Q: How does the starting nanobody sit on its target, a bacterial carrier domain-containing protein?

The nanobody: QVQLVESGGGLVQPGRSLRLSCAASGYSLSGSGMAWYRQAPGKQRELVASINVIGITNYADSVKGRFTISRDNGKNTVYLQMNSLKPEDTAVYYCNVRYHDYWGQGTQVTVSS

The target, possibly one domain of the protein: MTDKLEIVPERDVKEVLRRYITENFLSRAGLKGLDDTDSLMEKGIIDSTGVLELLGFIEEEFTIRVEDGEVIPDNLDSLQKLTTFIQRKLAHAGQ

In silico complex, binder last:
Amino acid sequence: MTDKLEIVPERDVKEVLRRYITENFLSRAGLKGLDDTDSLMEKGIIDSTGVLELLGFIEEEFTIRVEDGEVIPDNLDSLQKLTTFIQRKLAHAGQ
Amino acid sequence: QVQLVESGGGLVQPGRSLRLSCAASGYSLSGSGMAWYRQAPGKQRELVASINVIGITNYADSVKGRFTISRDNGKNTVYLQMNSLKPEDTAVYYCNVRYHDYWGQGTQVTVSS
Repeated sequence: MTDKLEIVPERDVKEVLRRYITENFLSRAGLKGLDDTDSLMEKGIIDSTGVLELLGFIEEEFTIRVEDGEVIPDNLDSLQKLTTFIQRKLAHAGQ
Repeated sequence: QVQLVESGGGLVQPGRSLRLSCAASGYSLSGSGMAWYRQAPGKQRELVASINVIGITNYADSVKGRFTISRDNGKNTVYLQMNSLKPEDTAVYYCNVRYHDYWGQGTQVTVSS
């Protein structure tokens, strides 16, 4: 740990994720838009390999650790769920 | 439309300092990590420094201790402070939005006697 923790507003976390998912997954899936509550798996936006890519991205860019037990649809399967999950992890990292 | 514009390059003597700037428009810097890359003639582009979304920095070994990446979200600008410049630092320097294909056009840094 090298710097003081900065709290990233929910709005900013969601937009970081939206840009990443749009550029790296929606384009490959041939889709044009992403609603906050869309299921990423059911809509074919992210498959199981894509989940691993996404986890690497969020761990690196937010400097958080995602535990094996946290790799579940309730945390990861939509833009809104991801946003909420990351905000919780960031809040704990600041403690 | 995302646009990145680098500035601050130039010709300097060894041991001197330069500060590069990368101003972003159409894109909020607080929303992604940023990186500086450089490419010398005849070489592949290499990562020099990066700063992630929450401010954690990383550096190439060849510049560690001499270069500092920083970000001013209020000015939507990322910087590279380059101290103790060496001829080996001669290159075109590019800023990049991490995990995205957004690049500036580059700014030339030449370190020569």

A: Its three CDR loops meet a mostly helical surface. Numbering runs sequentially along each chain, not by an antibody scheme. CDR1 touches target Arg19 and Glu61, and CDR2 lies along target Glu60 to Thr63. In CDR3, Arg98 pairs with target Glu60 and Glu61, while Tyr99 rests against target Tyr20 and Phe57. All structures and binding changes here are computed, and none is confirmed by measurement.

Q: What does I54F+R98F+Y102N do to the nanobody?

A: The predicted effect is negative, so the start remains the working design. Binder Ile54 originally nestles against target Val8, Phe62 and Thr63, and binder Tyr102 hydrogen-bonds to target Glu23. The variant cannot be placed reliably. Phenylalanine cannot reproduce the salt bridges of binder Arg98, but any of the replacements could contribute.

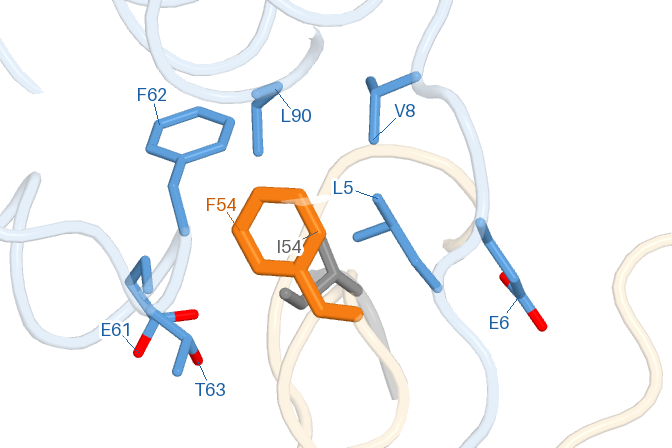
I54F overlaid on the earlier pose, with the old side chain gray, the new one orange, and target residues including Val8, Phe62 and Thr63 blue. Each close-up shows one of several predicted models, with close polar atoms joined by dashes; the description keeps to bonds found in a majority of the models.

Q: And V53K?

A: It is predicted to diminish binding and is dropped. Val53 in CDR2 touches target Val16 and Glu61, bonding to the latter backbone to backbone. No dependable pose emerges with lysine, which is probably too long or too polar for this spot, despite the nearby glutamate.

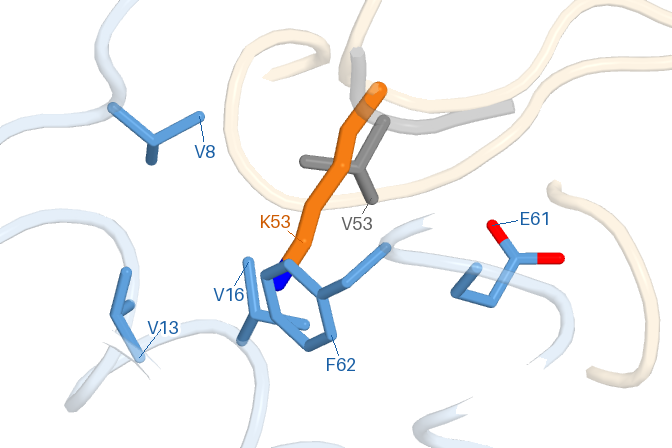
V53K overlaid on the earlier pose, with target Val16, Glu61 and Phe62.

Q: How does I54L+Y99F fare?

A: It is predicted to be beneficial and becomes the working design. Binder Leu54 keeps target Val8 and Phe62 and trades Thr63 for Leu5, a more hydrophobic neighbor. Binder Phe99 retains tyrosine's contacts with target Tyr20, Phe57, Glu60 and Glu61 and its backbone hydrogen bond to Asn24, so the hydroxyl seems dispensable. Binder Val53 loses its backbone-to-backbone bond. Neither replacement can be credited alone.

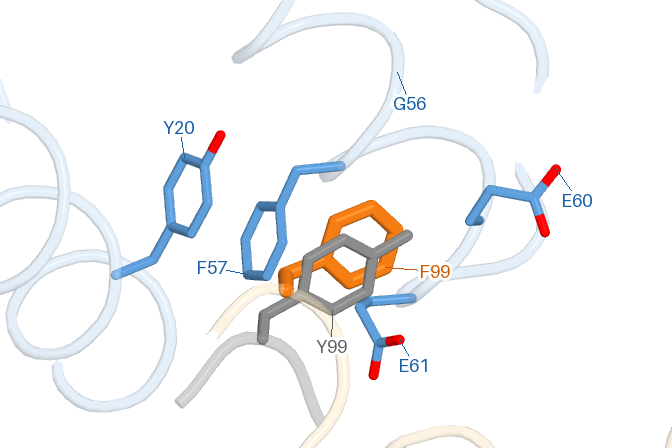
Y99F among target Tyr20, Phe57, Glu60 and Glu61.

Q: What about V53Y?

A: The predicted effect is strongly negative, so valine stays. Binder Val53 now fits against target Val16, Glu61 and Phe62. Tyrosine leaves the placement uncertain, plausibly because its ring needs more room than they allow.

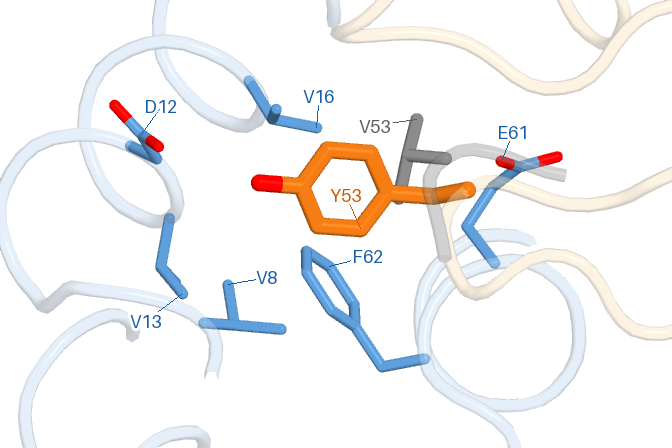
V53Y with target Val8, Val16, Glu61 and Phe62.

Q: What comes of V53R+H100F?

A: This design is predicted to be highly deleterious and is set aside. It puts a long, charged side chain in valine's snug site. It also removes CDR3's His100, which touches target Arg19 and hydrogen-bonds to Glu23, something a phenyl ring cannot do. Without a trustworthy pose, both remain possible causes.

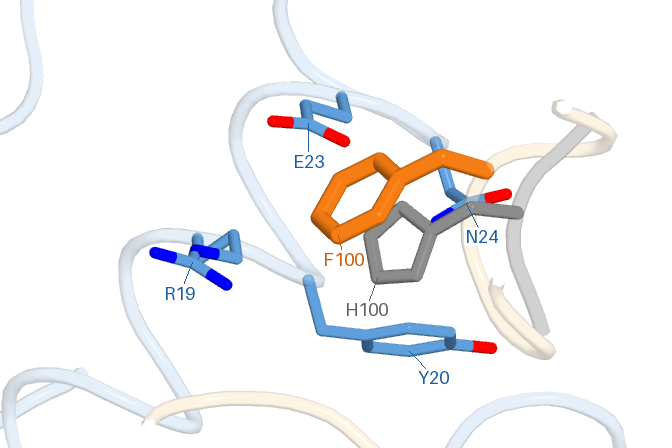
H100F overlaid on the earlier pose, near target Arg19 and Glu23.

Q: And L54I+R98A?

A: Predicted binding diminishes sharply, and the working design stands. The new contacts are unclear, but isoleucine at binder position 54 is accommodated in the starting design. Suspicion therefore falls on R98A, which removes the positive charge facing target Glu60 and Glu61.

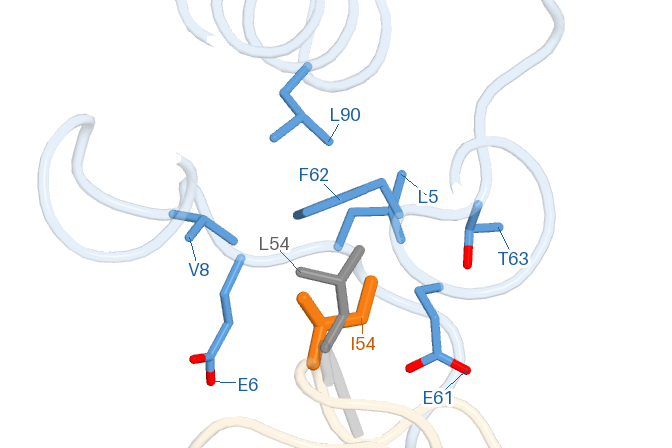
L54I overlaid on the earlier pose, with target Leu5, Val8 and Phe62.

Q: How does V53L compare?

A: It is predicted to be strongly deleterious and is not kept. Leucine is hydrophobic like valine, yet the design finds no convincing fit. The space beside target Val16, Glu61 and Phe62 apparently selects for size and shape, so even one extra carbon and a shifted branch matter.

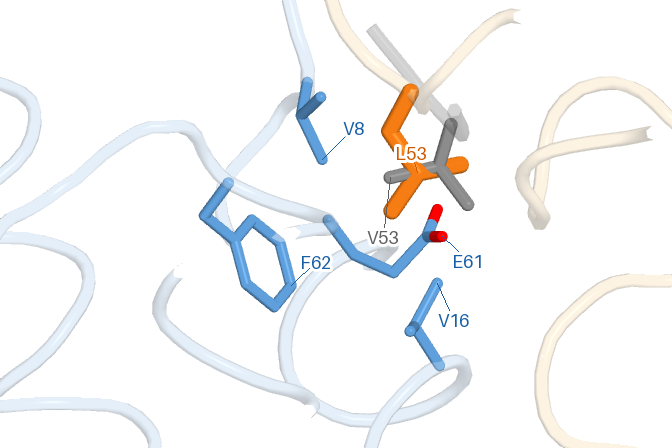
V53L beside target Val8, Val16, Glu61 and Phe62.

Q: What happens with S28L+N52Y+R98M?

A: The predicted effect is very negative, and none is carried forward. In the working design, binder Ser28 makes a backbone hydrogen bond to target Arg19, and binder Asn52 bonds to target Thr63 and the backbone of Glu60 and Glu61. A bulky tyrosine probably disrupts that network, while methionine lacks arginine's charge. The pose is too uncertain to separate these effects.

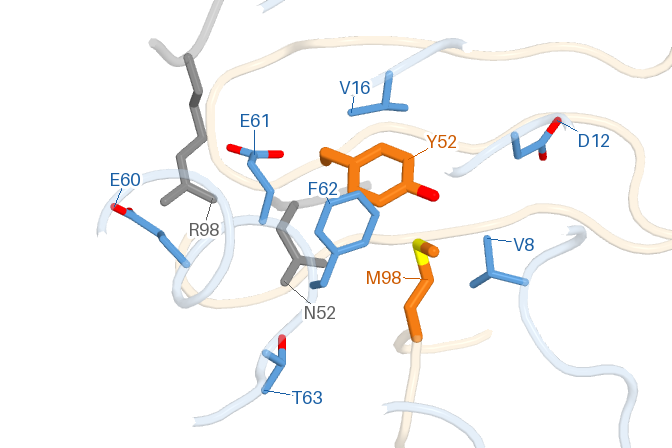
N52Y and R98M with target Glu60, Glu61 and Thr63.

Q: And with G33L+Y102R?

A: The pair is predicted to diminish binding greatly and is discarded. Gly33 in CDR1 brings its backbone close enough to bond with target Glu61, which a leucine side chain might prevent. Arginine could in principle pair with target Glu23 in place of binder Tyr102, but no reliable structure supports that.

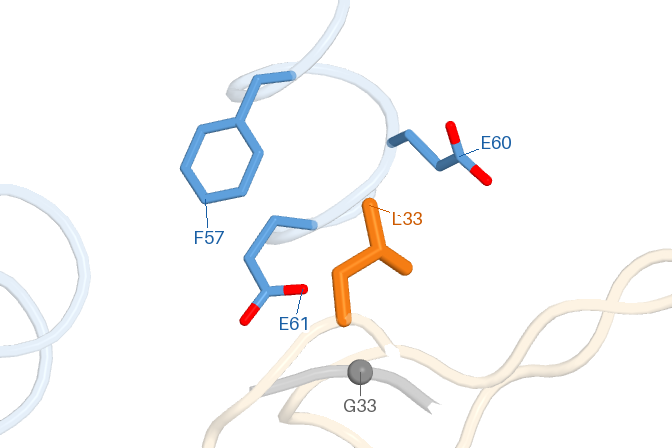
G33L near target Phe57, Glu60 and Glu61.

Q: What does G31Y do?

A: It is predicted to boost binding greatly and joins the working design. Gly31 in CDR1 only grazes target Val16 and Arg19, whereas tyrosine lies along the helix against Asp12, Glu15, Val16 and Arg19. Covering that surface apparently outweighs the loss of the hydrogen bonds from binder Ser28 and Ser32 to target Arg19.

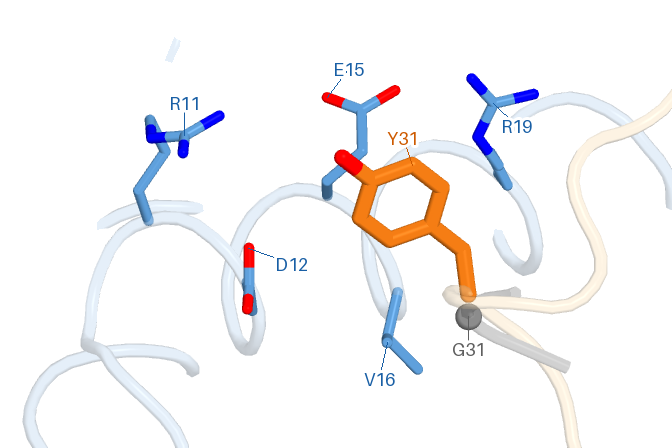
G31Y with target Asp12, Glu15, Val16 and Arg19.

Q: How about S28T+N58K?

A: This design is predicted to be neutral and is not adopted. Binder position 28 has no lasting contact with either side chain. In CDR2, Lys58 gains a salt bridge to target Glu60 where asparagine had no steady partner. The contacts do not explain why this brings no gain.

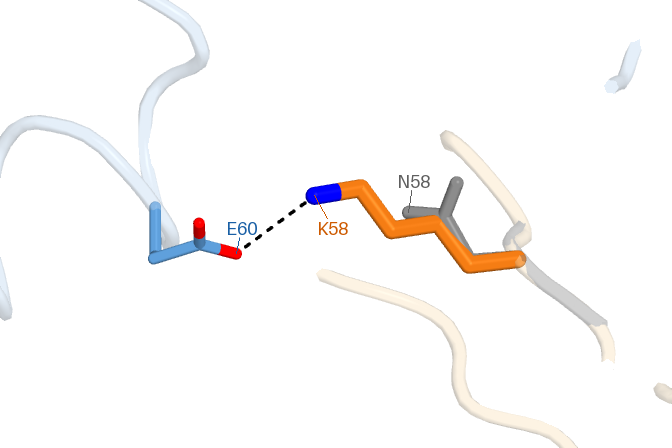
N58K and target Glu60.

Q: And S28T+S30K+N58K?

A: The predicted effect is positive, and all three enter the working design. Binder Lys58 again pairs with target Glu60. In CDR1, Thr28 brushes target Arg19 and Lys30 brushes target Asp12, where the serines made no steady contact. Only S30K distinguishes this from the previous design, so attraction to the aspartate may help, though the contact is tenuous.

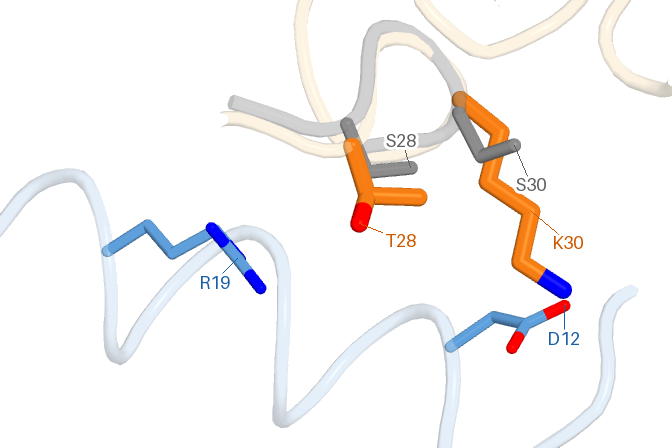
S30K and S28T with target Asp12 and Arg19.

Q: What is the outcome of N52T+G55R+F99I?

A: It is predicted to be severely deleterious, so nothing changes. Threonine may not reach the hydrogen-bond partners of binder Asn52, and isoleucine lacks the ring that binder Phe99 sets against target Tyr20 and Phe57. Binder Gly55 has no regular contact to lose. With no credible pose, the cause stays open.

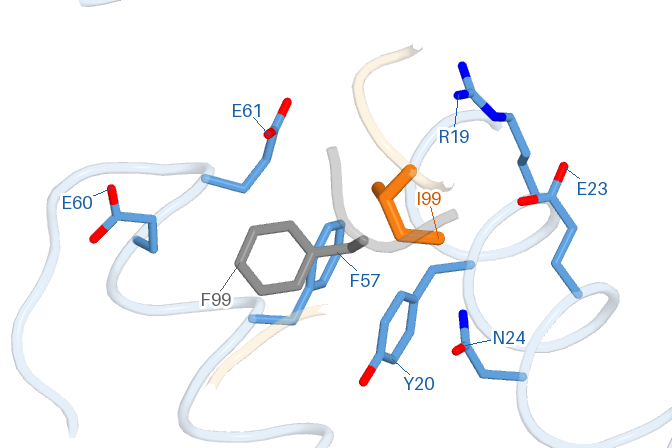
F99I among target Tyr20, Phe57, Glu60 and Glu61.

Q: What about Y27F+R98T+H100F?

A: A large negative effect is predicted, and the design is dropped. Binder Tyr27 and His100 both lean on target Arg19, with His100 also touching Glu23. The variant's placement is unresolved, but losing binder Arg98's salt bridges is a likely factor. Every design replacing that arginine fares worse, although none replaces it alone.

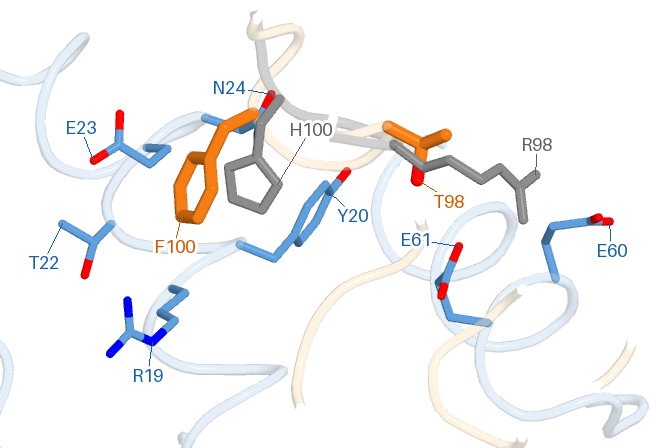
H100F and R98T overlaid on the earlier pose, with target Arg19, Glu23, Glu60 and Glu61.

Q: How does G55F+F99Y+H100W do?

A: It is predicted to diminish binding substantially and is not retained. Binder Phe55 gains contact with target Glu6, but binder Tyr99 loses target Glu60 and Glu61, and binder Trp100 loses target Arg19. Also gone are binder Arg98's salt bridge to Glu61 and binder Tyr102's hydrogen bond to Glu23. Since Tyr99 fits in the starting design, the added bulk elsewhere may be shifting CDR3.

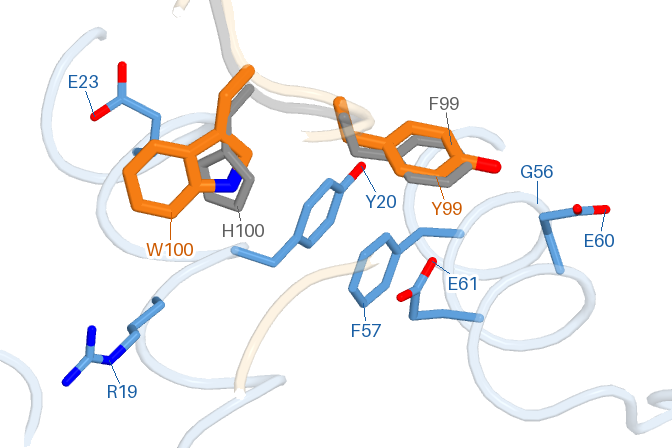
F99Y and H100W with target Arg19, Tyr20, Glu23 and Phe57.

Q: And I56R?

A: This replacement is predicted to be deleterious, so isoleucine stays. Ile56 in CDR2 touches target Leu5 and Thr63, while arginine keeps only Thr63. A charged side chain is probably a poor substitute beside the nonpolar leucine.

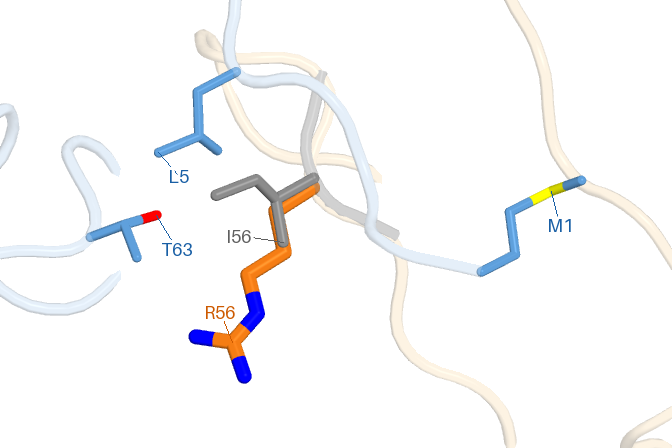
I56R with target Met1, Leu5 and Thr63.

Q: What does T28S+K30S+L54I do?

A: The predicted effect is neutral, leaving the working design in place. The serines give up faint contacts with target Arg19 and Asp12. Binder Ile54 meets target Leu5, Val8 and Phe62 just as leucine does, and binder Val53 regains its backbone-to-backbone bond with target Glu61. Either these differences matter little or they offset one another, which tempers the case for binder Lys30.

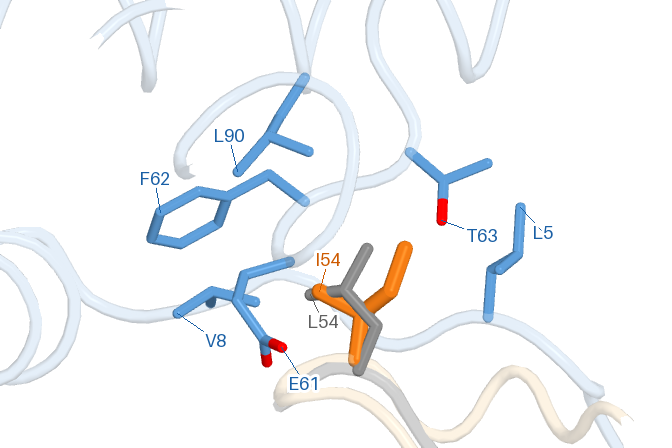
L54I beside target Leu5, Val8 and Phe62.

Q: Which design comes out best overall?

A: The one carrying S28T+S30K+G31Y+I54L+N58K+Y99F. Together these are predicted to boost binding greatly over the start, with moderate confidence in the modelled interface.

Its sequence: QVQLVESGGGLVQPGRSLRLSCAASGYTLKYSGMAWYRQAPGKQRELVASINVLGITKYADSVKGRFTISRDNGKNTVYLQMNSLKPEDTAVYYCNVRFHDYWGQGTQVTVSS

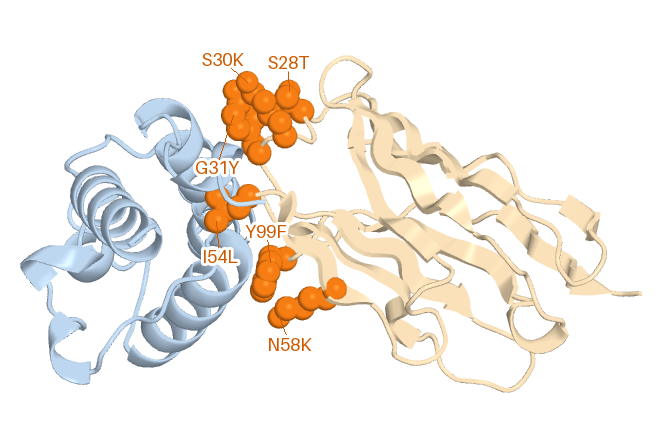
The whole final complex, with the target pale blue, the binder pale orange and side chains that differ from the start as orange spheres.

Q: So what does this target want from a binder?

A: The predictions favor tyrosine at binder position 31, the clearest single gain, covering the target helix from Asp12 to Arg19. Around target Glu60 and Glu61, they favor the binder's positively charged Arg98, hydrogen-bonding Asn52 and tiny Gly33, with aromatic Phe99 against target Tyr20 and Phe57. Those preferences are inferred from combined replacements, as is the value of binder His100 and Tyr102 near target Glu23.

In CDR2, they favor compact Val53, leucine or isoleucine at 54, and nonpolar Ile56, facing the target patch of Leu5, Val8, Val16 and Phe62. Lysines at binder positions 30 and 58 suit nearby acidic residues, though their benefit is less certain. The changes to avoid are anything larger than valine at 53, arginine at 56, and combinations that remove the charge at 98 or put a bulkier ring at 100.